# A nanobody against RecO, mutation by mutation

A helical glutamate is the landmark of this site on RecO, a DNA repair protein from the Parcubacteria group. The binder was a 113-residue nanobody (VHH). Every structure and every verdict on binding here was computed, and none was measured.

Target sequence, possibly a single domain: MLTIVLSRRDFREADQIISCYTKAKGKVELLARGVKKITSKNSAHLEPFSLVDIEIAPGKGIGHLTKVQPINYFSSIRNDLQKSLSAGYVVSLLDKILHVGEKDERIFELLFGWLEHLNFQFSIFNFQLLDGFIVKLLNCLGYDITQTGGLSLELKKDLELLKNSDWQVISECANQITGNDKLHQFIYNFLVERLERRVVDWVK

Starting nanobody: DVQLQASGGGSVQAGGSLRLSCVASQNLDSKWAMGWYRQVPGSQRERVALIVLGIAFYAGSVEGRFTISRDNAKNSIYLQMNNLKPEDSAVYYCRAFRRGDYWGQGTQVTVSS

Co-folded model of the target and the binder:
């Protein structure tokens, strides 16, 4: 099944738990048994934000990862410090806030499309790509930030652009948006309030 | 593929007006960003105006003087250029982008003092 890796952690002496966002089943946690064997062949394919095709076997409590076929490592992202930090932030955020077993193909397509855009060799990173991801994610979670009462006309226009535009449009319009520190702070405060979870600010 | 045909360039005196038109070969919905860019020989191409989702964006140097508009029924965008200055002289290119990125052939605007 088509999968983006969110995180990995050690489990027992020889194993790891891999947190994944799958297209078919949403967020899942999987046991990767025999880390030494997987490390020799599969461990490099299980780095955060990798796109992989996986096979799962049933297990007690959680499924077992039985096969990993690499699809896209996003090497252009990994060769850029700011893009790499930003992609790591996004998958870590999703791992923290999404519930296991809640399927939403829109969240999968959002993450995949964002990673594809960042991985273009000519794309330039800007914070509006992170702000845009958060606005679109909130909308997928049922929180339409553009419907907040008391928005100034300028702030509402910027939020509508982030919510409804494709990544290339957001990237091209960034200099018209970037001068608005109030925009980022509004998005951050909205996220923290709606999710009732402490998250690190992606600008800092 | 999308083909873009720009027109409406010409020569005017400073303080004059021109209207540029750009016609797309197929219907592009409002999620396509469409706009105008300009280039003087020896310089990089710069964004003049952009419209997407009914929202217009302008370079600071043209704000208040230029107006971009879009007519979806005619697959067209327009740039109304008022109070033209010699600094506005350039080749103007239209662009449409979303999942592809397409450019028109350009139209010359010349503003004399």
């Amino acid at each position: 099944m088509l999968t983006i890796v969110l995180s990995r952690r050690d489990f027992r002496e020889a194993d790891q738990i891999i947190s994944c966002y799958t297209k078919a089943k949403g967020k899942v946690e999987l046991l990767a048994r025999g880390v030494k064997k997987i490390t020799s062949k599969n461990s490099a394919h299980l780095e955060p934000f990798s796109l992989v095709d996986i096979e799962i076997a049933p297990g007690k409590g959680i499924g077992h990862l039985t096969k990993v076929q690499p699809i896209n490592y996003f090497s252009s992202i990994r060769n850029d410090l700011q893009k790499s930090l930003s992609a790591g932030y996004v998958v870590s955020l999703l791992d923290k806030i999404l519930h296991v077993g809640e399927k939403d193909e829109r969240i999968f397509e959002l993450l995949f499309g964002w990673l594809e855009h960042l991985n273009f060799q000519f794309s330039i990173f800007n914070f509006q790509l992170l702000d845009g991801f958060i606005v679109k994610l909130l909308n997928c979670l049922g929180y339409d930030i553009t419907q907040t009462g008391g928005l100034s006309l300028e702030l509402k226009k910027d939020l509508e652009l982030l919510k409804n535009s494709d990544w290339q449009v957001i990237s091209e319009c960034a200099n018209q948006i970037t001068g608005n520190d109030k925009l980022h702070q509004f998005i951050y405060n909205f996220l923290v309030e709606r999710l009732e979870r402490r998250v690190v600010d992606w600008v800092k | 593929d999308v083909q873009l045909q720009a027109s409406g360039g010409g020569s005017v005196q400073a303080g004059g007006s021109l209207r540029l038109s750009c016609v797309a070969s197929q219907n592009l919905d409002s999620k396509w960003a469409m706009g105008w860019y300009r280039q003087v020989p020896g310089s990089q191409r710069e964004r003049v105006a952009l419209i997407v989702l009914g929202i217009a964006f302008y370079a600071g140097s043209v704000e208040g003087r230029f107006t971009i508009s879009r007519d979806n029924a005619k697959n067209s965008i327009y740039l109304q250029m008022n109070n033209l200055k010699p600094e506005d002289s350039a080749v103007y290119y239209c662009r449409a982008f979303r999942r592809g990125d397409y450019w028109g052939q350009g139209t010359q605007v010349t503003v004399s003092s």

Numbering is sequential along each chain and follows no antibody scheme. The glutamate is target E172, and the site spans K157 to Q176, on helices apart from loop residues S165 and D166. Each design mutated the parent sequence, meaning the best nanobody so far. The starting nanobody could not be placed reliably on the target.

## V52->S

The mutation replaced a CDR2 valine, whose contacts were unknown, with a small polar residue. Relative to the parent sequence, V52->S was predicted to bind worse, and it was dropped. Its placement was also uncertain, so a cost from losing hydrophobic surface is only a guess.

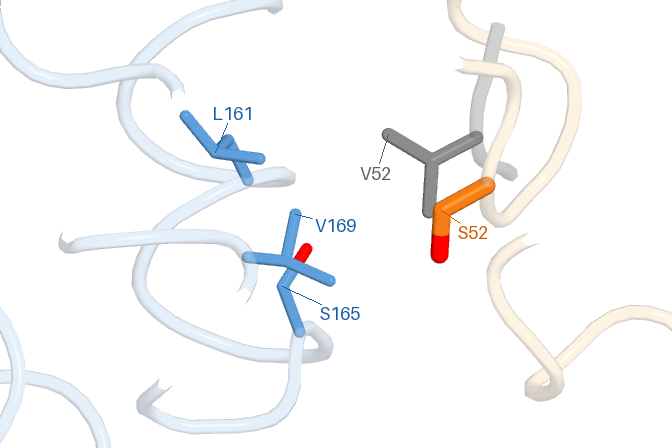
V52->S, with the old side chain in gray, the new one in orange and target residues L161, S165 and V169 in blue. Each close-up shows one of several predicted models, with close polar atoms joined by dashes; the description keeps to bonds found in a majority of the models.

## V52->W/F97->N

The same valine became a bulky tryptophan, while CDR3 F97 exchanged its ring for an amide. Neither original residue had known partners. With these mutations, recognition of the target was expected to deteriorate, and the parent sequence stayed. No trustworthy pose emerged, and either mutation could have been responsible.

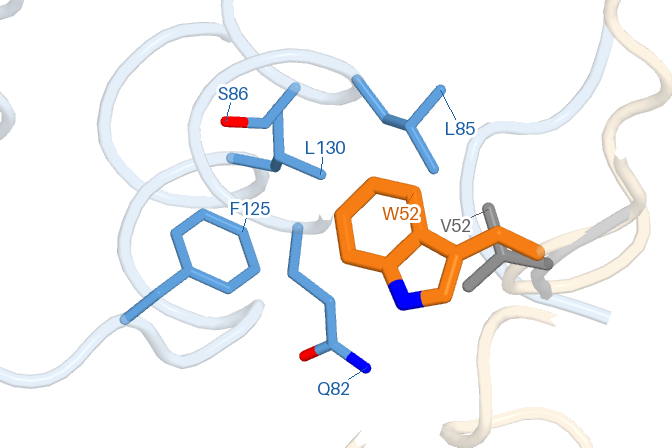
V52->W with target Q82, L85, S86, F125 and L130, the old binder laid onto the new pose.

## L53->H/A59->T

CDR2 residues L53 and A59, both without established contacts, became more polar. The pair was modelled as an affinity-reducing change and was discarded. The complex remained too uncertain to explain the loss or assign it to one position.

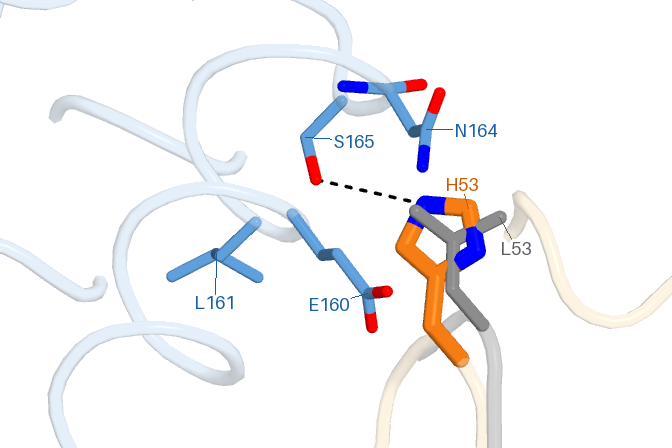
L53->H with target E160, L161, N164 and S165.

## I55->S

Serine replaced a CDR2 isoleucine whose partners were undefined. Predicted affinity roughly matched that of the parent sequence, which was retained. With neither nanobody reliably docked, the tie said little about what this position would need in a formed interface.

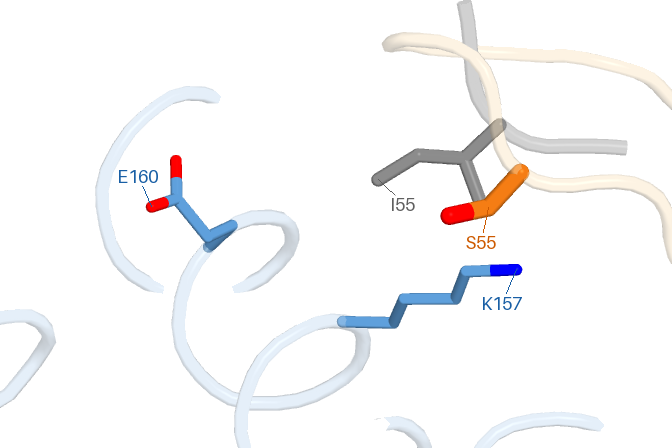
I55->S with target K157 and E160.

## L53->A

CDR2 L53, still without known contacts, was trimmed to a methyl group. The design's computed affinity appeared lower than that of the parent sequence, and it was set aside. No dependable contacts could be read, but the larger aliphatic side chain may have offered something alanine could not.

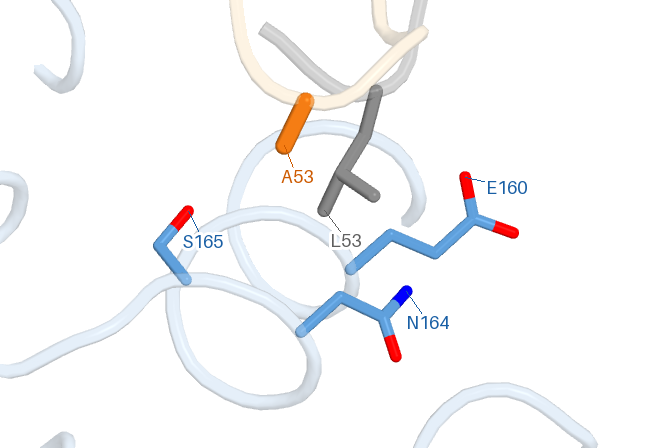
L53->A with target E160, N164 and S165.

## L53->R

The same unplaced leucine became a long, positively charged arginine. Relative to the parent sequence, L53->R was predicted to bind worse and was not kept. The pose again stayed unsettled. Taken with alanine, the result suggested a preference for leucine's combination of size and nonpolar character.

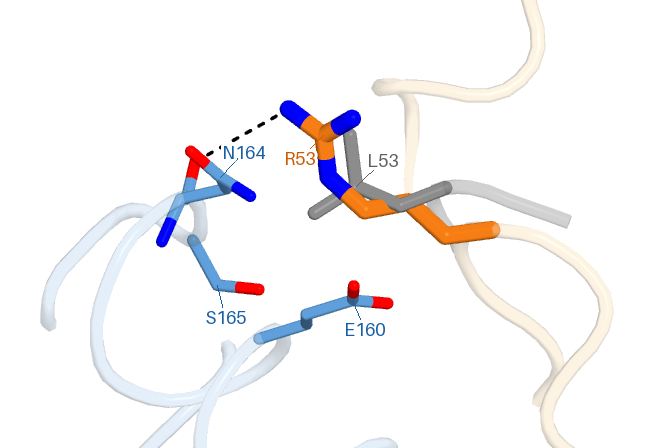
L53->R with target E160, N164 and S165.

## F57->Y/D101->R

CDR2 F57 gained a hydroxyl, and CDR3 D101 switched from negative to positive. Neither had defined contacts beforehand. With both mutations made, recognition of the target was expected to improve, and the design became the parent sequence.

The nanobody now had a credible pose. Its Y57 lay against target K157, L161 and Q176, while its R101 formed a hydrogen bond to target Q168 and a salt bridge with E172. Tyrosine plausibly suited that partly polar surface, and removing the aspartate may have relieved repulsion from the target glutamate. The design did not separate these contributions.

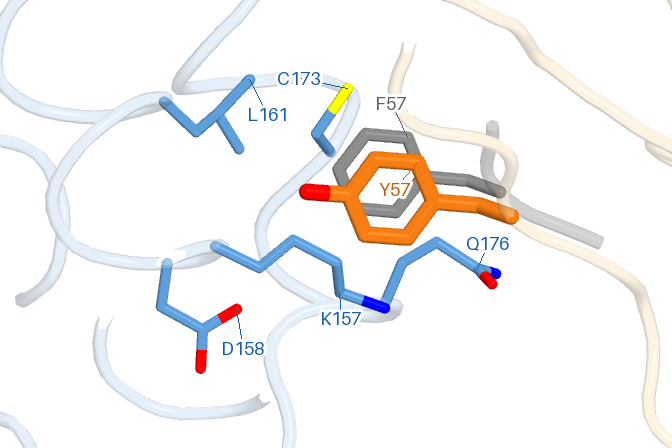
F57->Y with target K157, D158, L161, C173 and Q176.

## V52->Y

CDR2 V52, which now rested on target L161, became tyrosine. This was modelled as a strongly affinity-reducing change, and valine stayed. The design lost its reliable placement, perhaps because the ring was too large for the space. Together with the serine result, this pointed to a compact hydrophobic residue here.

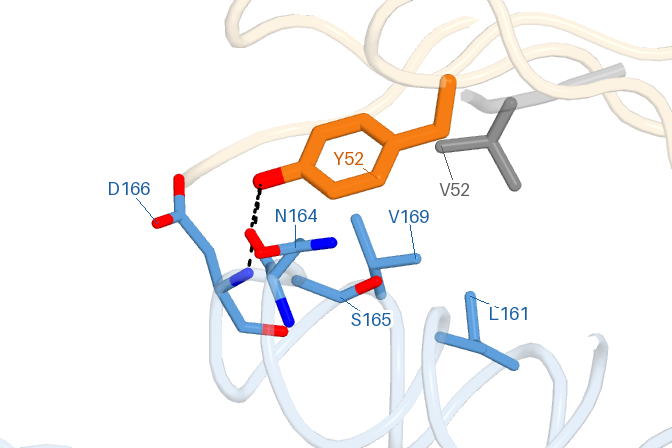
V52->Y with target L161, N164, S165, D166 and V169.

## Y57->A/R95->P

Alanine replaced the CDR2 tyrosine that lay against target K157, L161 and Q176, and proline replaced a CDR3 arginine salt-bridged to target E172. Predicted affinity fell far below that of the parent sequence, and both mutations were discarded. No credible pose remained. Lost aromatic packing, a lost charge pair and proline's backbone constraint could each have contributed.

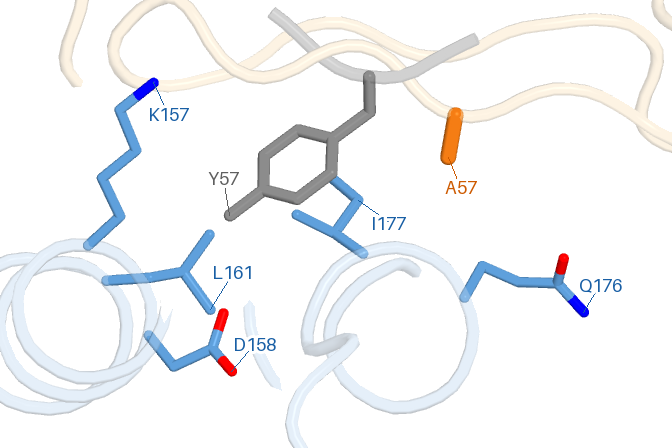
Y57->A with target K157, D158, L161, Q176 and I177.

## Y57->Q

Here binder Y57 alone was changed, putting a flexible amide where the ring had met target K157, L161 and Q176. Computed affinity appeared lower than that of the parent sequence, so tyrosine was retained. The nanobody could no longer be placed with confidence. Glutamine can form hydrogen bonds too, which suggested that tyrosine's broad aromatic face was what mattered.

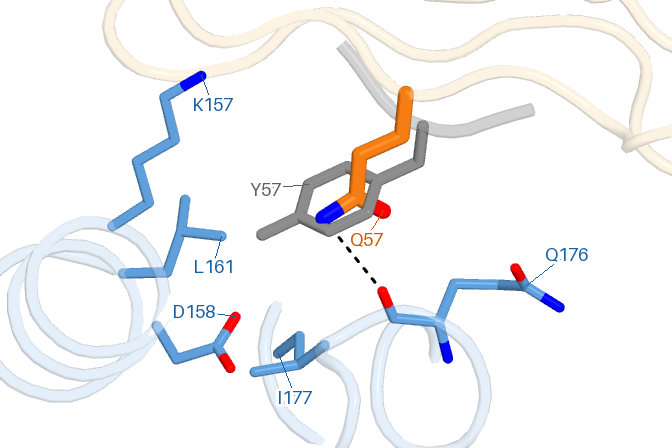
Y57->Q with target K157, D158, L161, Q176 and I177.

## A56->I

CDR2 A56, which only grazed target K157, became a larger, branched isoleucine. Relative to the parent sequence, A56->I was predicted to bind better, and it was carried forward. Isoleucine made the same marginal contact, so the contacts did not explain the gain. Its branching might have favored a useful local backbone shape.

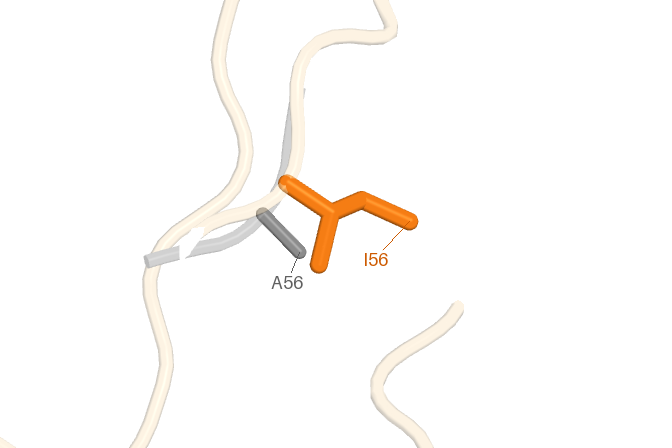
A56->I, with no target residue close enough to be drawn.

## R101->S

CDR3 R101, salt-bridged to target E172 in the parent sequence, became a small, neutral serine. With this mutation, recognition of the target was expected to improve, and the design became the new parent sequence.

Serine merely brushed target Q168, but packing appeared elsewhere: binder V52 met target V169, binder Y57 met target C173, and binder F97 met target Q168. The shorter side chain may have let the nanobody settle more snugly, while its R95 still paired with target E172. Arginine at 101 was thus dispensable in the models, and any earlier benefit there may have come from removing the aspartate.

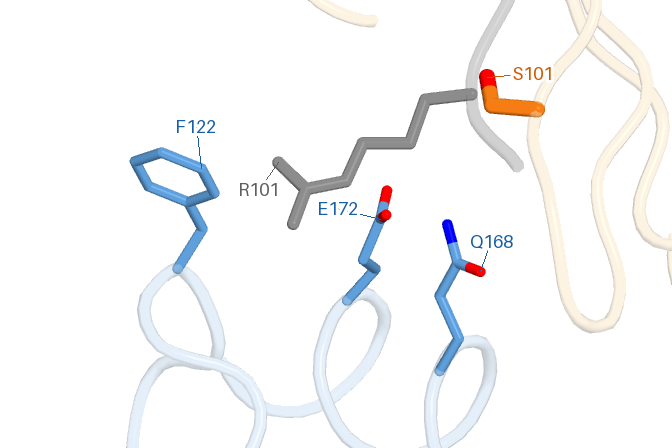
R101->S with target F122, Q168 and E172.

## L53->N/I55->Y

In CDR2, L53 had leaned on target N164, and I55 on target K157 and L161. They became an amide and an aromatic residue, respectively. The pair was modelled as a strongly affinity-reducing change and was dropped. No reliable pose survived. Added polarity at 53 or added bulk at 55 could have disturbed the aliphatic packing, but neither was isolated.

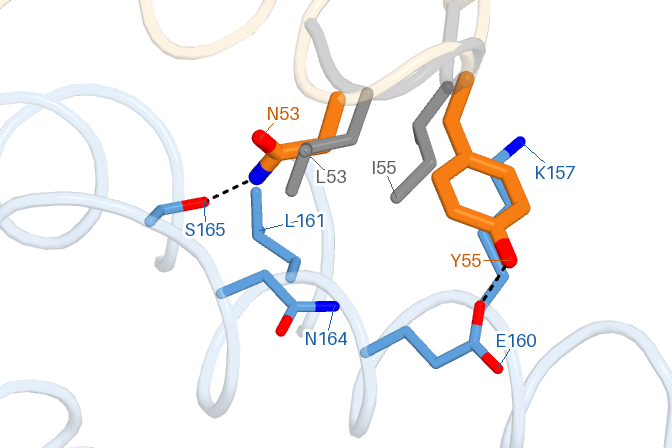
L53->N/I55->Y with target K157, E160, L161, N164 and S165.

## G54->D

CDR2 G54, which had no consistent contact with the target, gained an acidic side chain. Predicted affinity was about level with that of the parent sequence, and glycine stayed. Aspartate found no regular partner either, so the charge was probably tolerated because it lay outside the contact surface.

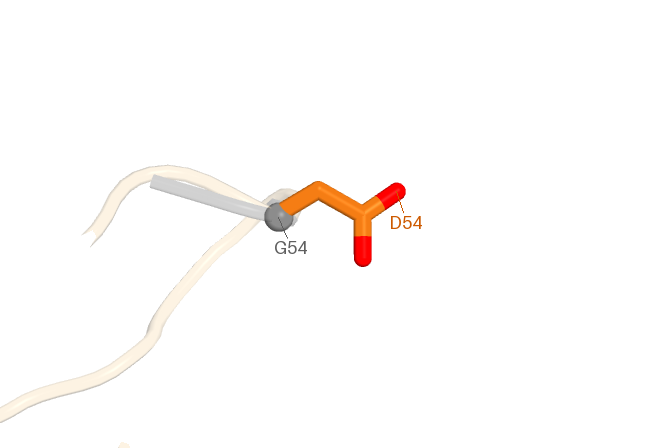
G54->D, with no target residue near enough to be shown.

## R95->G

This mutation removed the CDR3 side chain that formed a salt bridge with target E172. Computed affinity appeared far lower than that of the parent sequence, and arginine was retained. The design had no dependable placement. The charge pair probably anchored the interface, although glycine could also have loosened the base of CDR3. Either reading was compatible with the earlier loss when proline occupied this position.

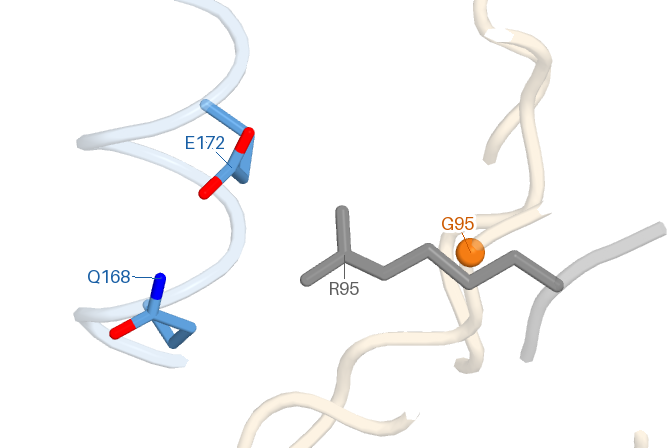
R95->G with target Q168 and E172.

## L53->T

CDR2 L53, which rested against target N164, became a shorter, more polar threonine. Relative to the parent sequence, L53->T was predicted to bind much worse and was discarded. The pose became uncertain. Leucine's reach and nonpolar shape probably fitted this spot even though its partner was polar, in keeping with every other replacement tried here.

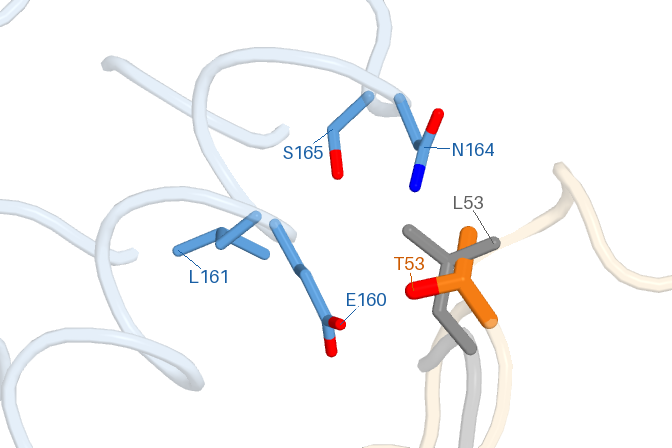
L53->T with target E160, L161, N164 and S165.

## F97->Y/R98->H

In CDR3, F97 had covered target Q168, V169 and E172, while R98 had lain against target D166 and formed a salt bridge with it. With tyrosine and histidine in their places, recognition of the target was expected to deteriorate sharply, and the parent sequence stood. No new contacts could be trusted. Histidine, shorter and mostly neutral, would probably lose the salt bridge, and the added hydroxyl might have been hard to accommodate. Their shares of the loss were unknown.

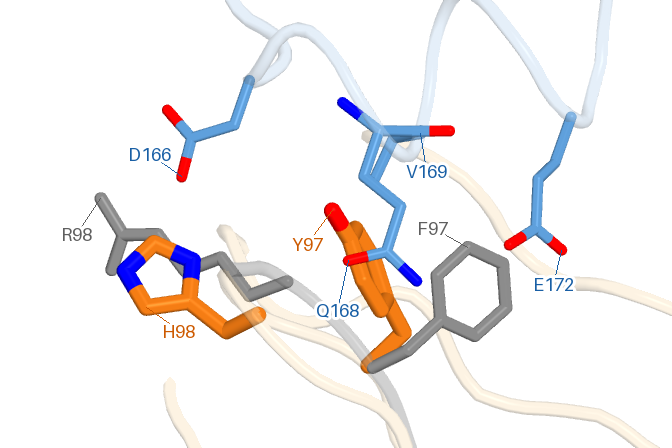
F97->Y/R98->H laid onto the earlier design's pose, with target D166, Q168, V169 and E172.

## The resulting nanobody and what this target wants

The best design overall was A56->I/F57->Y/D101->S, with position 101 reached by way of arginine. It was predicted to bind far better than the starting nanobody, and its interface was modelled with moderate confidence.

Final sequence: DVQLQASGGGSVQAGGSLRLSCVASQNLDSKWAMGWYRQVPGSQRERVALIVLGIIYYAGSVEGRFTISRDNAKNSIYLQMNNLKPEDSAVYYCRAFRRGSYWGQGTQVTVSS

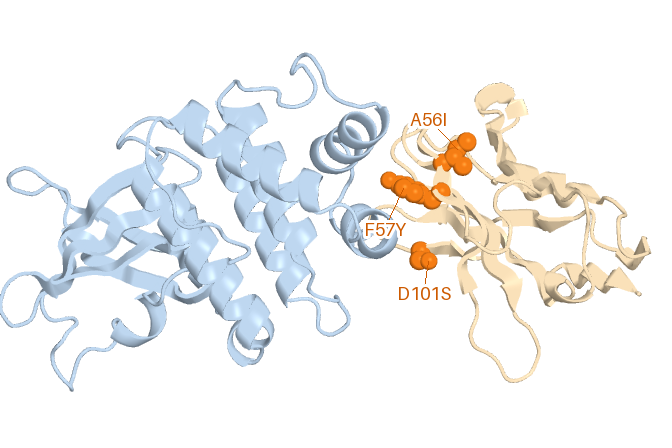
The whole final complex, with the target in pale blue, the binder in pale orange and the side chains that differ from the start as orange spheres.

The predictions favor a CDR3 that meets the target's acidic residues with well-placed arginines: binder R95 for target E172, and binder R98 and R99 for target D166. Of these, only R95 was tested alone. Binder F97 adds an aromatic face over target Q168, V169 and E172. Other modelled contacts went untested: binder A33 against target V169, and hydrogen bonds from framework R47 to the backbone of target E172 and from the backbone of binder G100 to target Q168.

In CDR2, the predictions favor closely fitted, largely hydrophobic side chains: a compact valine at 52 against target V169, leucine at 53 against target N164, and an aromatic tyrosine at 57 against target C173 and Q176. Binder I55 covers target K157 and L161, though the evidence that it is required is weaker. Isoleucine is preferred to alanine at 56 for reasons the contacts do not show, and position 54 tolerates aspartate.

At binder position 101, the models prefer a small, neutral serine even to an arginine that makes a salt bridge. They argue against serine or bulky aromatics at 52, replacing the leucine at 53, losing the ring at 57, removing the arginine at 95, and making F97->Y/R98->H together.